# Side-chain replacements in a minibinder against a Cytophagales SIP domain-containing protein

The binder covers a surface of the target, a SIP domain-containing protein from Cytophagales, where β-strands meet neighbouring helices. Aromatic and aliphatic side chains occupy the middle, one strand offers hydrogen-bonding partners, and charged residues lie around them. The binder has 64 residues in three helices.

Target sequence: MPGVPKRLGDTMDDLLGRSLYRTESKYHFFFGDETSLRLFSSLTHKIHANNQEYFGVLELREACTELPEQAGLMLDVVPRSDIPAGHAIHYVETLHERVWHVWHTAAFYLTGNAHSIKAFRKAILERGVDARNIIVQPYRAEGL

Starting design: MREREREIFSALMRRVKREAKEERKESRENGGDASEAYLTYKKLFNELAESPEFQEFVKRRERR

Predicted complex (target, then binder):
């Protein structure tokens, strides 16, 4: 059945996005870095198609800070820090309490550097996120 | 049973998306400080957290 042409650029990130996507969640929260952008673009297409909402924060190098807006992603940016996920944890800890009341119930996608994922996961668990709502996808080695 | 709650939040999200787009456009036209553009959504959510509509949304969720 040759009904749908194969698009240039179908990637592992699209397949991974399908695998990780929590279809039942109304809210989705993203944490990652420069390596996460294609995966998050894939996830946000699915989130929009299902009339769901997302929010999130990326730790990016200065050279990359405009990439989320250029990709059409509704994500904030903080600089990388010497402490794993330190600025992203601060970002979450300084959200207004009413904002966190809503977003702590989201599906959380923690991606990128494994040390940062570990630290961020611990921080949000301490703030009441249910472990079942946390999806972890560490950075893949080049060549996959 | 949750239709009113969803309608309130959907309206809040549309407002955030619209205002973020406007705020980022204005920042760039005014010779923008790129650092101000980086936390647009947190800023808007924190500002909206004090609004009656957002507080109503939170109260409805707390009844569960």
């Amino acid at each position: 059945m040759p009904g749908v042409p194969k698009r240039l650029g179908d990637t592992m990130d699209d397949l991974l996005g399908r695998s990780l996507y929590r279809t039942e969640s109304k809210y989705h929260f993203f944490f990652g870095d420069e390596t996460s952008l294609r995966l998050f673009s894939s996830l946000t297409h699915k989130i929009h198609a299902n009339n769901q909402e997302y929010f999130g924060v990326l730790e990016l190098r200065e050279a990359c800070t405009e990439l989320p807006e250029q990709a059409g992603l509704m994500l904030d940016v903080v600089p990388r820090s010497d402490i794993p996920a330190g600025h992203a944890i601060h970002y979450v800890e300084t959200l207004h309490e009413r904002v966190w009341h809503v977003w702590h119930t989201a599906a959380f996608y923690l991606t990128g550097n494994a040390h940062s994922i570990k630290a961020f996961r611990k921080a949000i668990l301490e703030r009441g996120v249910d472990a079942r709502n946390i999806i972890v996808q560490p950075y893949r080695a080049e060549g996959l | 049973m949750r239709e009113r709650e969803r309608e309130i939040f959907s309206a809040l999200m549309r407002r955030v998306k619209r205002e973020a787009k406007e705020e980022r456009k204005e920042s760039r036209e005014n010779g923008g400080d790129a650092s101000e553009a980086y936390l647009t959504y947190k800023k808007l959510f924190n500002e909206l957290a004090e609004s009656p509509e957002f507080q109503e949304f939170v109260k409805r969720r707390e009844r569960r």

All structures and outcomes here are computed predictions, and none is confirmed by experiment. Each trial modifies the working design, the best one up to that point. Residues belong to the binder unless marked as the target's.

## Trial 1: Glutamate in place of Phe9, arginine in place of Leu39

Phe9, in the first helix, rests against target Tyr27, Glu53, Val102 and Trp103, while Leu39, in the following loop, touches target Tyr91. The predicted outcome of the pair is a greatly destabilized complex. No reliable binding arrangement emerges. A carboxylate may suit a largely nonpolar site beside target Glu53 poorly, but neither replacement is tested alone.

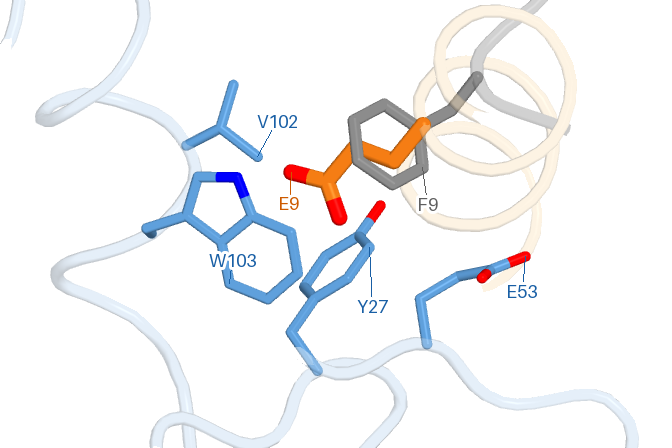
Glutamate (orange) in place of Phe9 (gray), overlaid on the earlier pose, with target Tyr27, Glu53, Val102 and Trp103 (blue). Here and below, any dashes link polar atoms that lie close in one sampled model; a bond that most other predictions lack is treated as absent in the text.

## Trial 2: Isoleucine in place of Lys42

Lys42, in the second helix, lies along target Tyr91, Thr94 and Leu95, hydrogen-bonding to that threonine and, through its backbone, to target Asp76. With isoleucine, the modelled complex seems far more loosely bound. The binder cannot be placed with confidence. A short, branched side chain probably lacks the reach and polar tip this site favors.

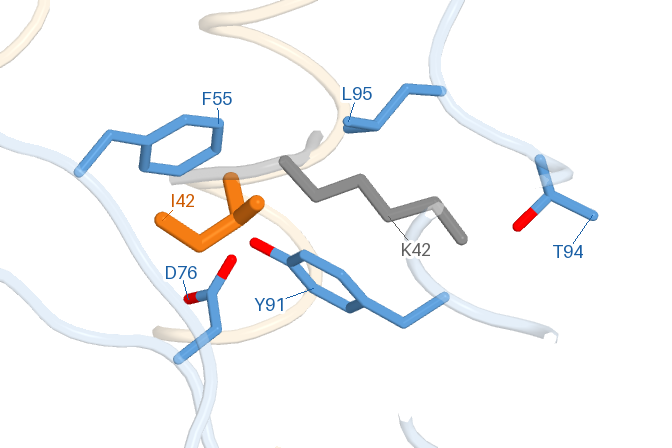
Isoleucine in place of Lys42, overlaid on the earlier pose, with target Tyr91, Thr94 and Leu95.

## Trial 3: Lysine in place of Ala34, glycine in place of Leu39

Both positions lie in the loop, where Ala34 has no lasting contact and Leu39 touches target Tyr91. With these replacements, predicted binding comes out stronger than for the working design, and both are kept.

Lys34 only grazes target Glu62, Thr65 and Glu66. Gly39 takes over from Tyr38 a backbone hydrogen bond with target Val77, and Tyr38 reaches target Pro79. Target Glu53 trades its salt bridge with Lys17 for a hydrogen bond with Ser10. Glycine's flexibility may let the loop settle against the strand, although the lysine could also contribute.

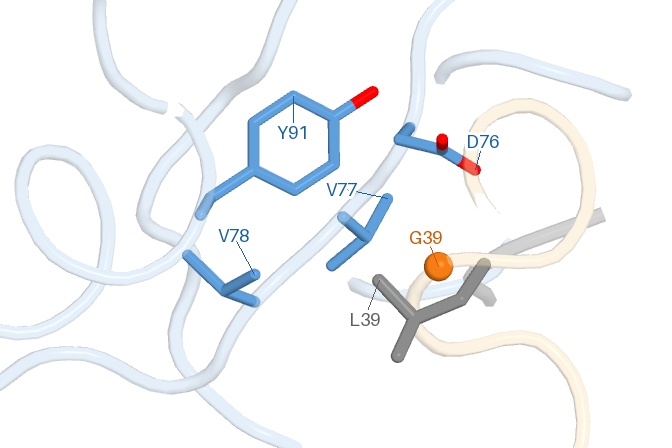
Glycine in place of Leu39, with target Asp76, Val77, Val78 and Tyr91.

## Trial 4: Lysine in place of Arg6, alanine in place of Lys17, tyrosine in place of Phe45

In the first helix, Arg6 sits against the like-charged target Lys26, and Lys17 touches target Met74. Phe45, in the second, meets target Phe55, Val99 and Trp103. Introduced into the working design, the replacements produce a large loss in predicted binding.

Lys6 makes little contact, Ala17 retains target Met74, and Tyr45 loses target Trp103. Burying a hydroxyl among nonpolar side chains is one possible cost.

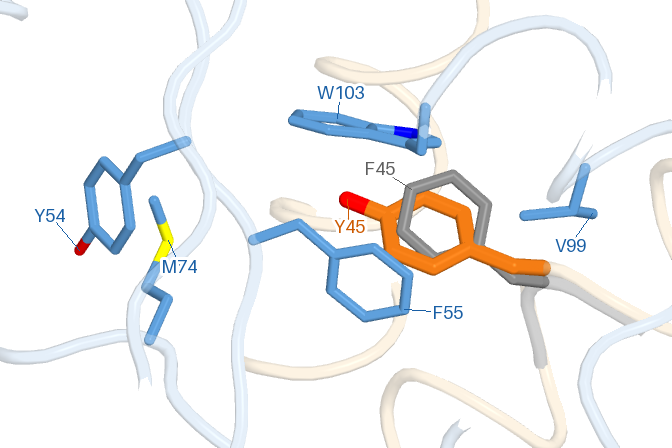
Tyrosine in place of Phe45, with target Phe55, Val99 and Trp103.

## Trial 5: Tyrosine in place of Ala49

Ala49, in the second helix, lies against target His96, and its backbone hydrogen-bonds to target Arg98. If this replacement were made, binding would be expected to suffer severely. No dependable pose is found, suggesting that the helix approaches the target too closely here to admit a ring.

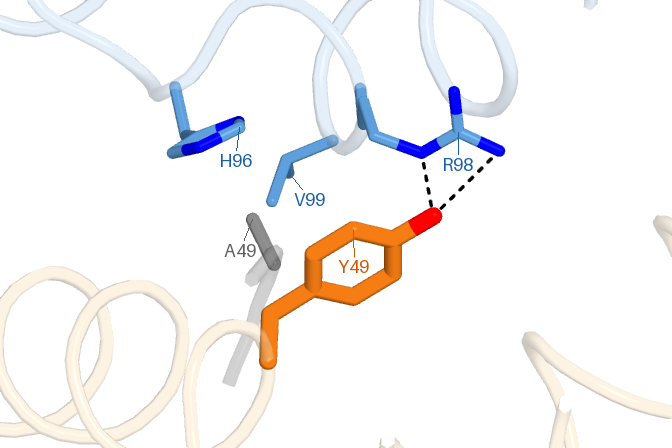
Tyrosine in place of Ala49, with target His96, Arg98 and Val99.

## Trial 6: Arginine in place of Lys42

Lys42 now packs against target Tyr91 and Leu95 and hydrogen-bonds to target Asp76 and Thr94. Arginine raises the binder's predicted affinity and is carried forward. It preserves these contacts and adds packing against target Thr94. Its longer side chain and flat guanidinium group probably fill the site better while still donating a hydrogen bond.

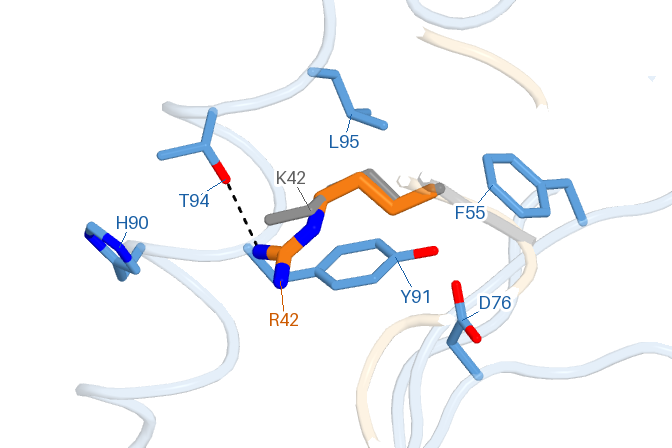
Arginine in place of Lys42, with target Asp76, Tyr91, Thr94 and Leu95.

## Trial 7: Alanine in place of Met13, lysine in place of Arg42, aspartate in place of Glu50

Met13, in the first helix, touches target Glu53, Met74 and Trp103. In the second, Arg42 lies against target Thr94, and Glu50 bonds to target His96 and Arg98. The computed outcome is a much less stable complex.

Ala13 retains only target Glu53 and Lys42 loses the threonine packing, whereas Asp50 keeps both polar interactions. Gly39 also loses its backbone bond. Reduced packing is a plausible cause.

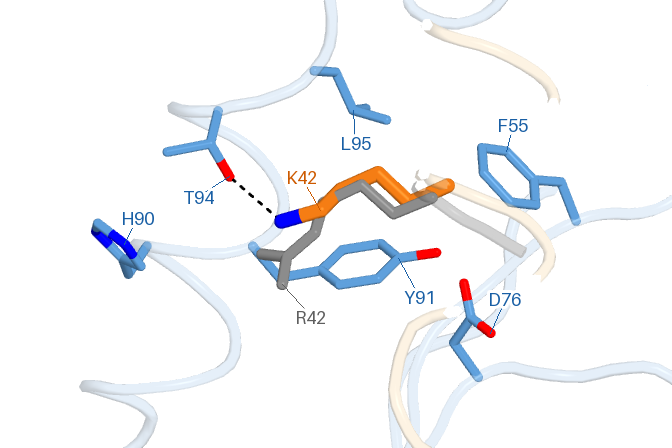
Lysine in place of Arg42, with target Tyr91, Thr94 and Leu95.

## Trial 8: Arginine in place of Phe9, serine in place of Asn46

Phe9 occupies the site around target Tyr27 and Trp103. Asn46, in the second helix, hydrogen-bonds to the backbone of target Thr94 and His96. With both replaced, the predicted complex seems much looser. Its geometry is too uncertain to assign contacts. Charge may be unwelcome at position 9, and serine may be too short to reach the target backbone.

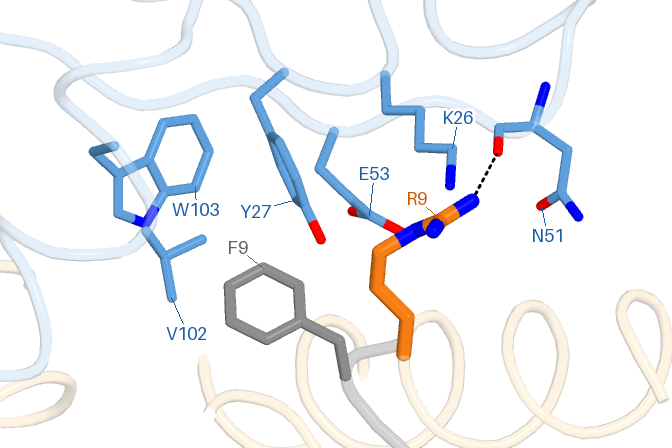
Arginine in place of Phe9, with target Tyr27, Glu53, Val102 and Trp103.

## Trial 9: Asparagine in place of Gln55

Gln55, in the third helix, leans on target Arg98. With asparagine, computed binding comes out about equal to that of the working design, which stays unchanged. Asn55 hydrogen-bonds to the same arginine, apparently exchanging one modest contact for another.

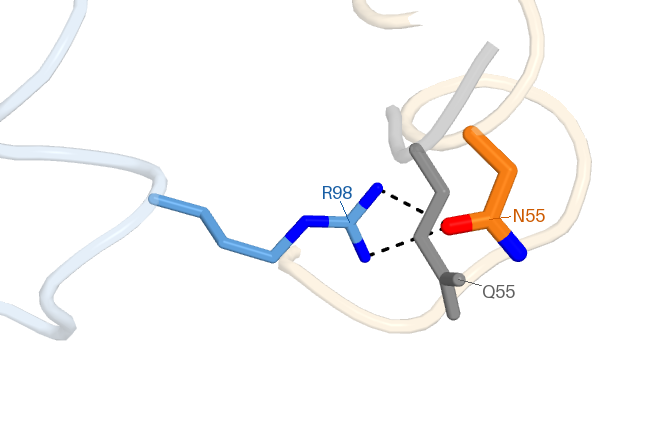
Asparagine in place of Gln55, with target Arg98.

## Trial 10: Phenylalanine in place of Arg61, aspartate in place of Glu62

Near the end of the third helix, Arg61 hydrogen-bonds to target Thr105 and the backbone of target Val102, while Glu62 touches target His101. Introduced together, the replacements produce a predicted gain in binding and join the working design.

Phe61 contacts target Tyr27, His101, Val102 and Thr105, and Asp62 adds a hydrogen bond to the histidine. Elsewhere, Val16 meets target Met74. The ring's broader coverage, the new bond or both may account for the gain.

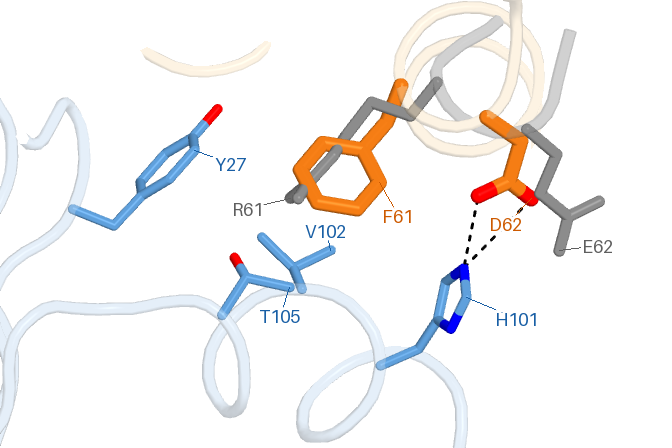
Phenylalanine in place of Arg61 and aspartate in place of Glu62, with target Tyr27, His101, Val102 and Thr105.

## Trial 11: Alanine in place of Phe45, isoleucine in place of Glu50, alanine in place of Asp62

Phe45 covers target Phe55 and Val99, Glu50 forms a salt bridge with target Arg98, and Asp62 bonds to target His101. If all three were replaced, binding would be expected to be badly compromised.

Ala45 keeps its neighbours, but the polar bonds at positions 50 and 62 disappear. The binder shifts and Phe9 loses most of its contacts, perhaps because several anchors weaken at once.

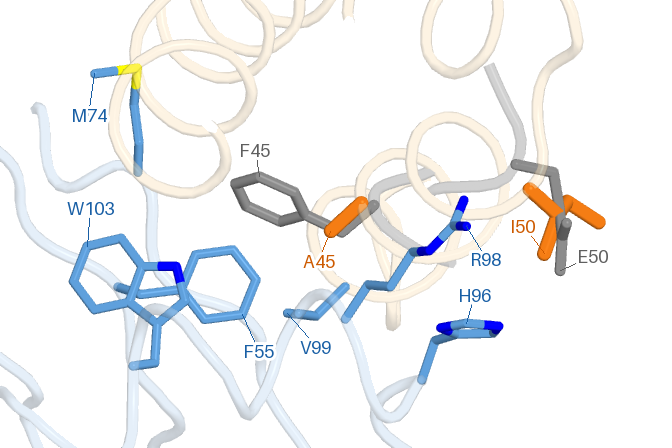
Alanine in place of Phe45 and isoleucine in place of Glu50, with target Phe55, His96, Arg98 and Val99.

## Trial 12: Lysine in place of Arg42, tyrosine in place of Phe61

Arg42 lies along target Tyr91, Thr94 and Leu95, and Phe61 spans target Tyr27, His101, Val102 and Thr105. The pair sharply lowers predicted affinity.

Lys42 again loses packing against target Thr94. Tyr61 hydrogen-bonds to target Thr105 but leaves target Tyr27 and His101. The added bond apparently fails to offset the lost packing.

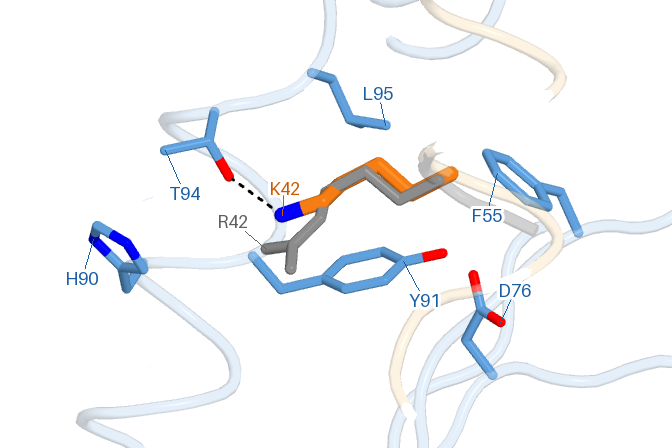
Lysine in place of Arg42, with target Asp76, Tyr91 and Thr94.

## Trial 13: Tyrosine in place of Phe9 and Phe61, threonine in place of Glu50

Both phenylalanines touch target Tyr27 and Val102, and Glu50 engages target His96 and Arg98. The modelled outcome is a strongly destabilized complex.

Tyr9 and Tyr61 hydrogen-bond to target Trp103 and Thr105, respectively, but each loses a packing partner. Thr50 scarcely reaches the target. The missing salt bridge and the added hydroxyls could each contribute.

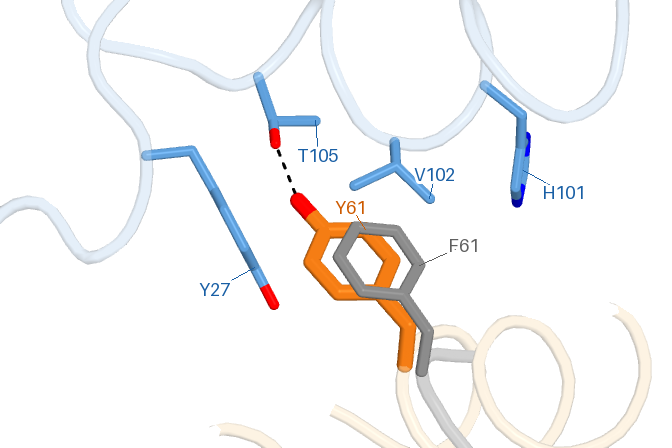
Tyrosine in place of Phe61, with target Tyr27, His101, Val102 and Thr105.

## Trial 14: Methionine in place of Phe9, histidine in place of Thr40

Phe9 contacts target Tyr27, Glu53, Val102 and Trp103. Thr40, starting the second helix, bonds through its backbone to target Asp76. With these replacements, the modelled complex seems about as tightly bound, and neither is adopted.

His40 keeps the backbone bond, while Met9 touches only target Tyr27. The contacts do not explain this tolerance, though methionine's nonpolar character may help.

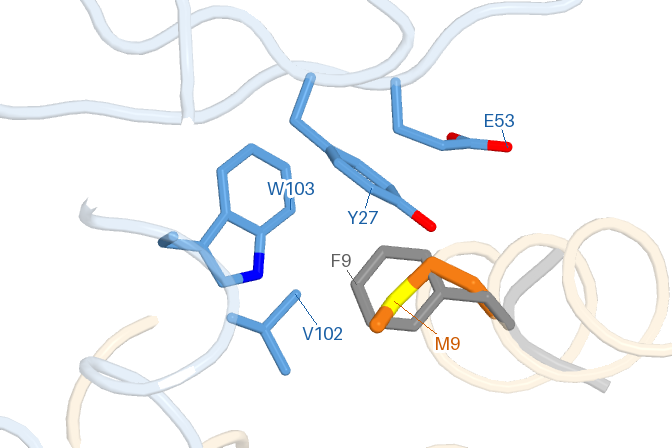
Methionine in place of Phe9, with target Tyr27, Glu53, Val102 and Trp103.

## Trial 15: Tyrosine in place of Met13, isoleucine in place of Phe45, serine in place of Val58

Met13 touches target Glu53, Met74 and Trp103, and Phe45 covers target Phe55 and Val99. Val58, in the third helix, skims target His101 and Val102. With all three replaced, predicted binding comes out far weaker than for the working design.

Tyr13 leaves target Met74 and bonds to the backbone of target Tyr54. Ile45 keeps its partners, and Ser58 makes little contact. The reshaped side chains may fit the nonpolar centre less well.

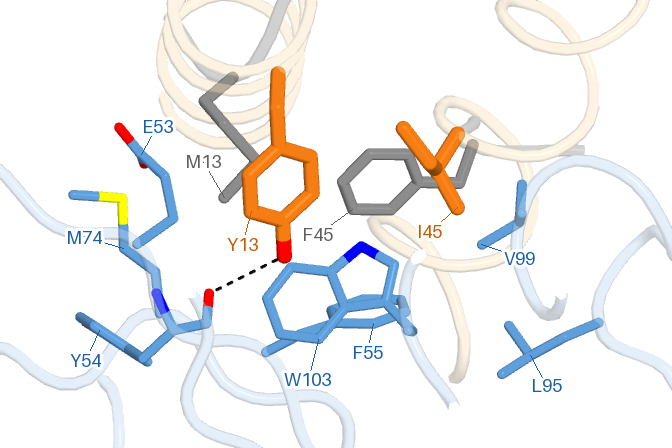
Tyrosine in place of Met13 and isoleucine in place of Phe45, with target Tyr54, Phe55, Met74 and Val99.

## Trial 16: Valine in place of Gly39, arginine in place of Phe54

Gly39 pairs with the backbone of target Val77, and Phe54, in the third helix, rests on target Arg98, Val99 and Val102. Introduced into the working design, the replacements produce a large computed loss in binding. No trustworthy arrangement results. Valine may restrict the loop, and arginine would bring positive charge near target Arg98.

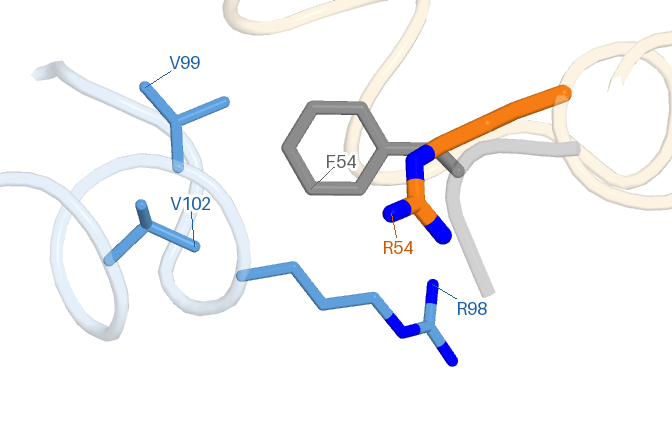
Arginine in place of Phe54, overlaid on the earlier pose, with target Arg98, Val99 and Val102.

## Trial 17: Tyrosine in place of Phe9, histidine in place of Arg28

Phe9 lies in its site beside target Val102 and Trp103, and Arg28, late in the first helix, pairs with target Glu69. If these replacements were made, binding would be expected to weaken greatly.

Tyr9 again bonds to target Trp103 and loses target Val102, while His28 has no persistent contact. Either the hydroxyl or the lost salt bridge could be responsible.

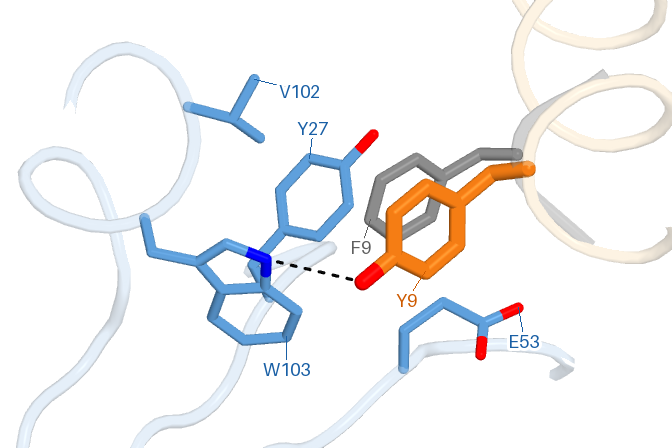
Tyrosine in place of Phe9, with target Tyr27, Glu53, Val102 and Trp103.

## Trial 18: Arginine in place of Ser10, leucine in place of Ala37, valine in place of Thr40

Ser10, in the first helix, only brushes target Glu53, the loop residue Ala37 has no steady partner, and Thr40 bonds to target Asp76. The combination raises predicted affinity and is retained.

Arg10 forms a salt bridge with target Glu53 and hydrogen-bonds to the backbone of target Asn51. Leu37 covers target Thr65 and Glu66, and Val40 preserves the backbone bond. Longer side chains probably recruit underused surface, although their separate contributions are unknown.

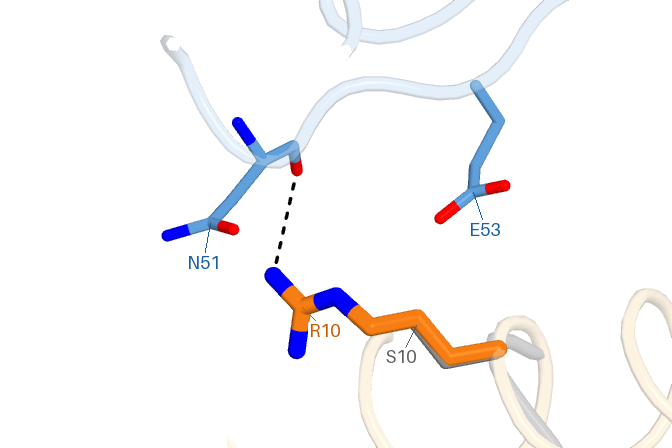
Arginine in place of Ser10, with target Asn51 and Glu53.

## The final design and the target's preferences

The design from trial 18 is the best overall, with a confidently modelled interface and far better predicted binding than the start. It carries Arg10, Lys34, Leu37, Gly39, Val40, Arg42, Phe61 and Asp62.

Final design: MREREREIFRALMRRVKREAKEERKESRENGGDKSELYGVYRKLFNELAESPEFQEFVKRFDRR

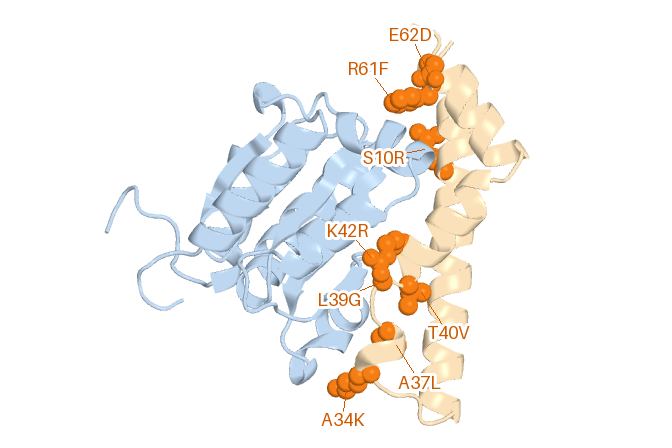
The final complex, with the target pale blue, the binder pale orange and side chains that differ from the start as orange spheres.

The predictions favor a nonpolar face, formed by Phe9, Met13, Phe45, Phe54 and Phe61, over target Tyr27, Phe55, Met74, Val99, Val102 and Trp103. Methionine appears tolerable at position 9. Designs that add charge or hydroxyls to this face, or trim it to alanine, fare poorly, though always with several replacements at once.

Single replacements give the clearest guidance. Position 42 favors a long hydrogen-bond donor, with arginine ahead of lysine and isoleucine far behind. Position 49 favors small alanine over bulky tyrosine, and position 55 accepts either amide.

Around this centre, the predictions favor backbone bonds from positions 39 to 42 to target Asp76 and Val77, with glycine at 39 and some freedom at 40. They also favor arginines at 10 and 28 facing target glutamates, Asn46 reaching the target backbone, and acidic residues at 50 and 62 facing target Arg98 and His101. The favored designs add such polar contacts at the rim and avoid trading central packing for them.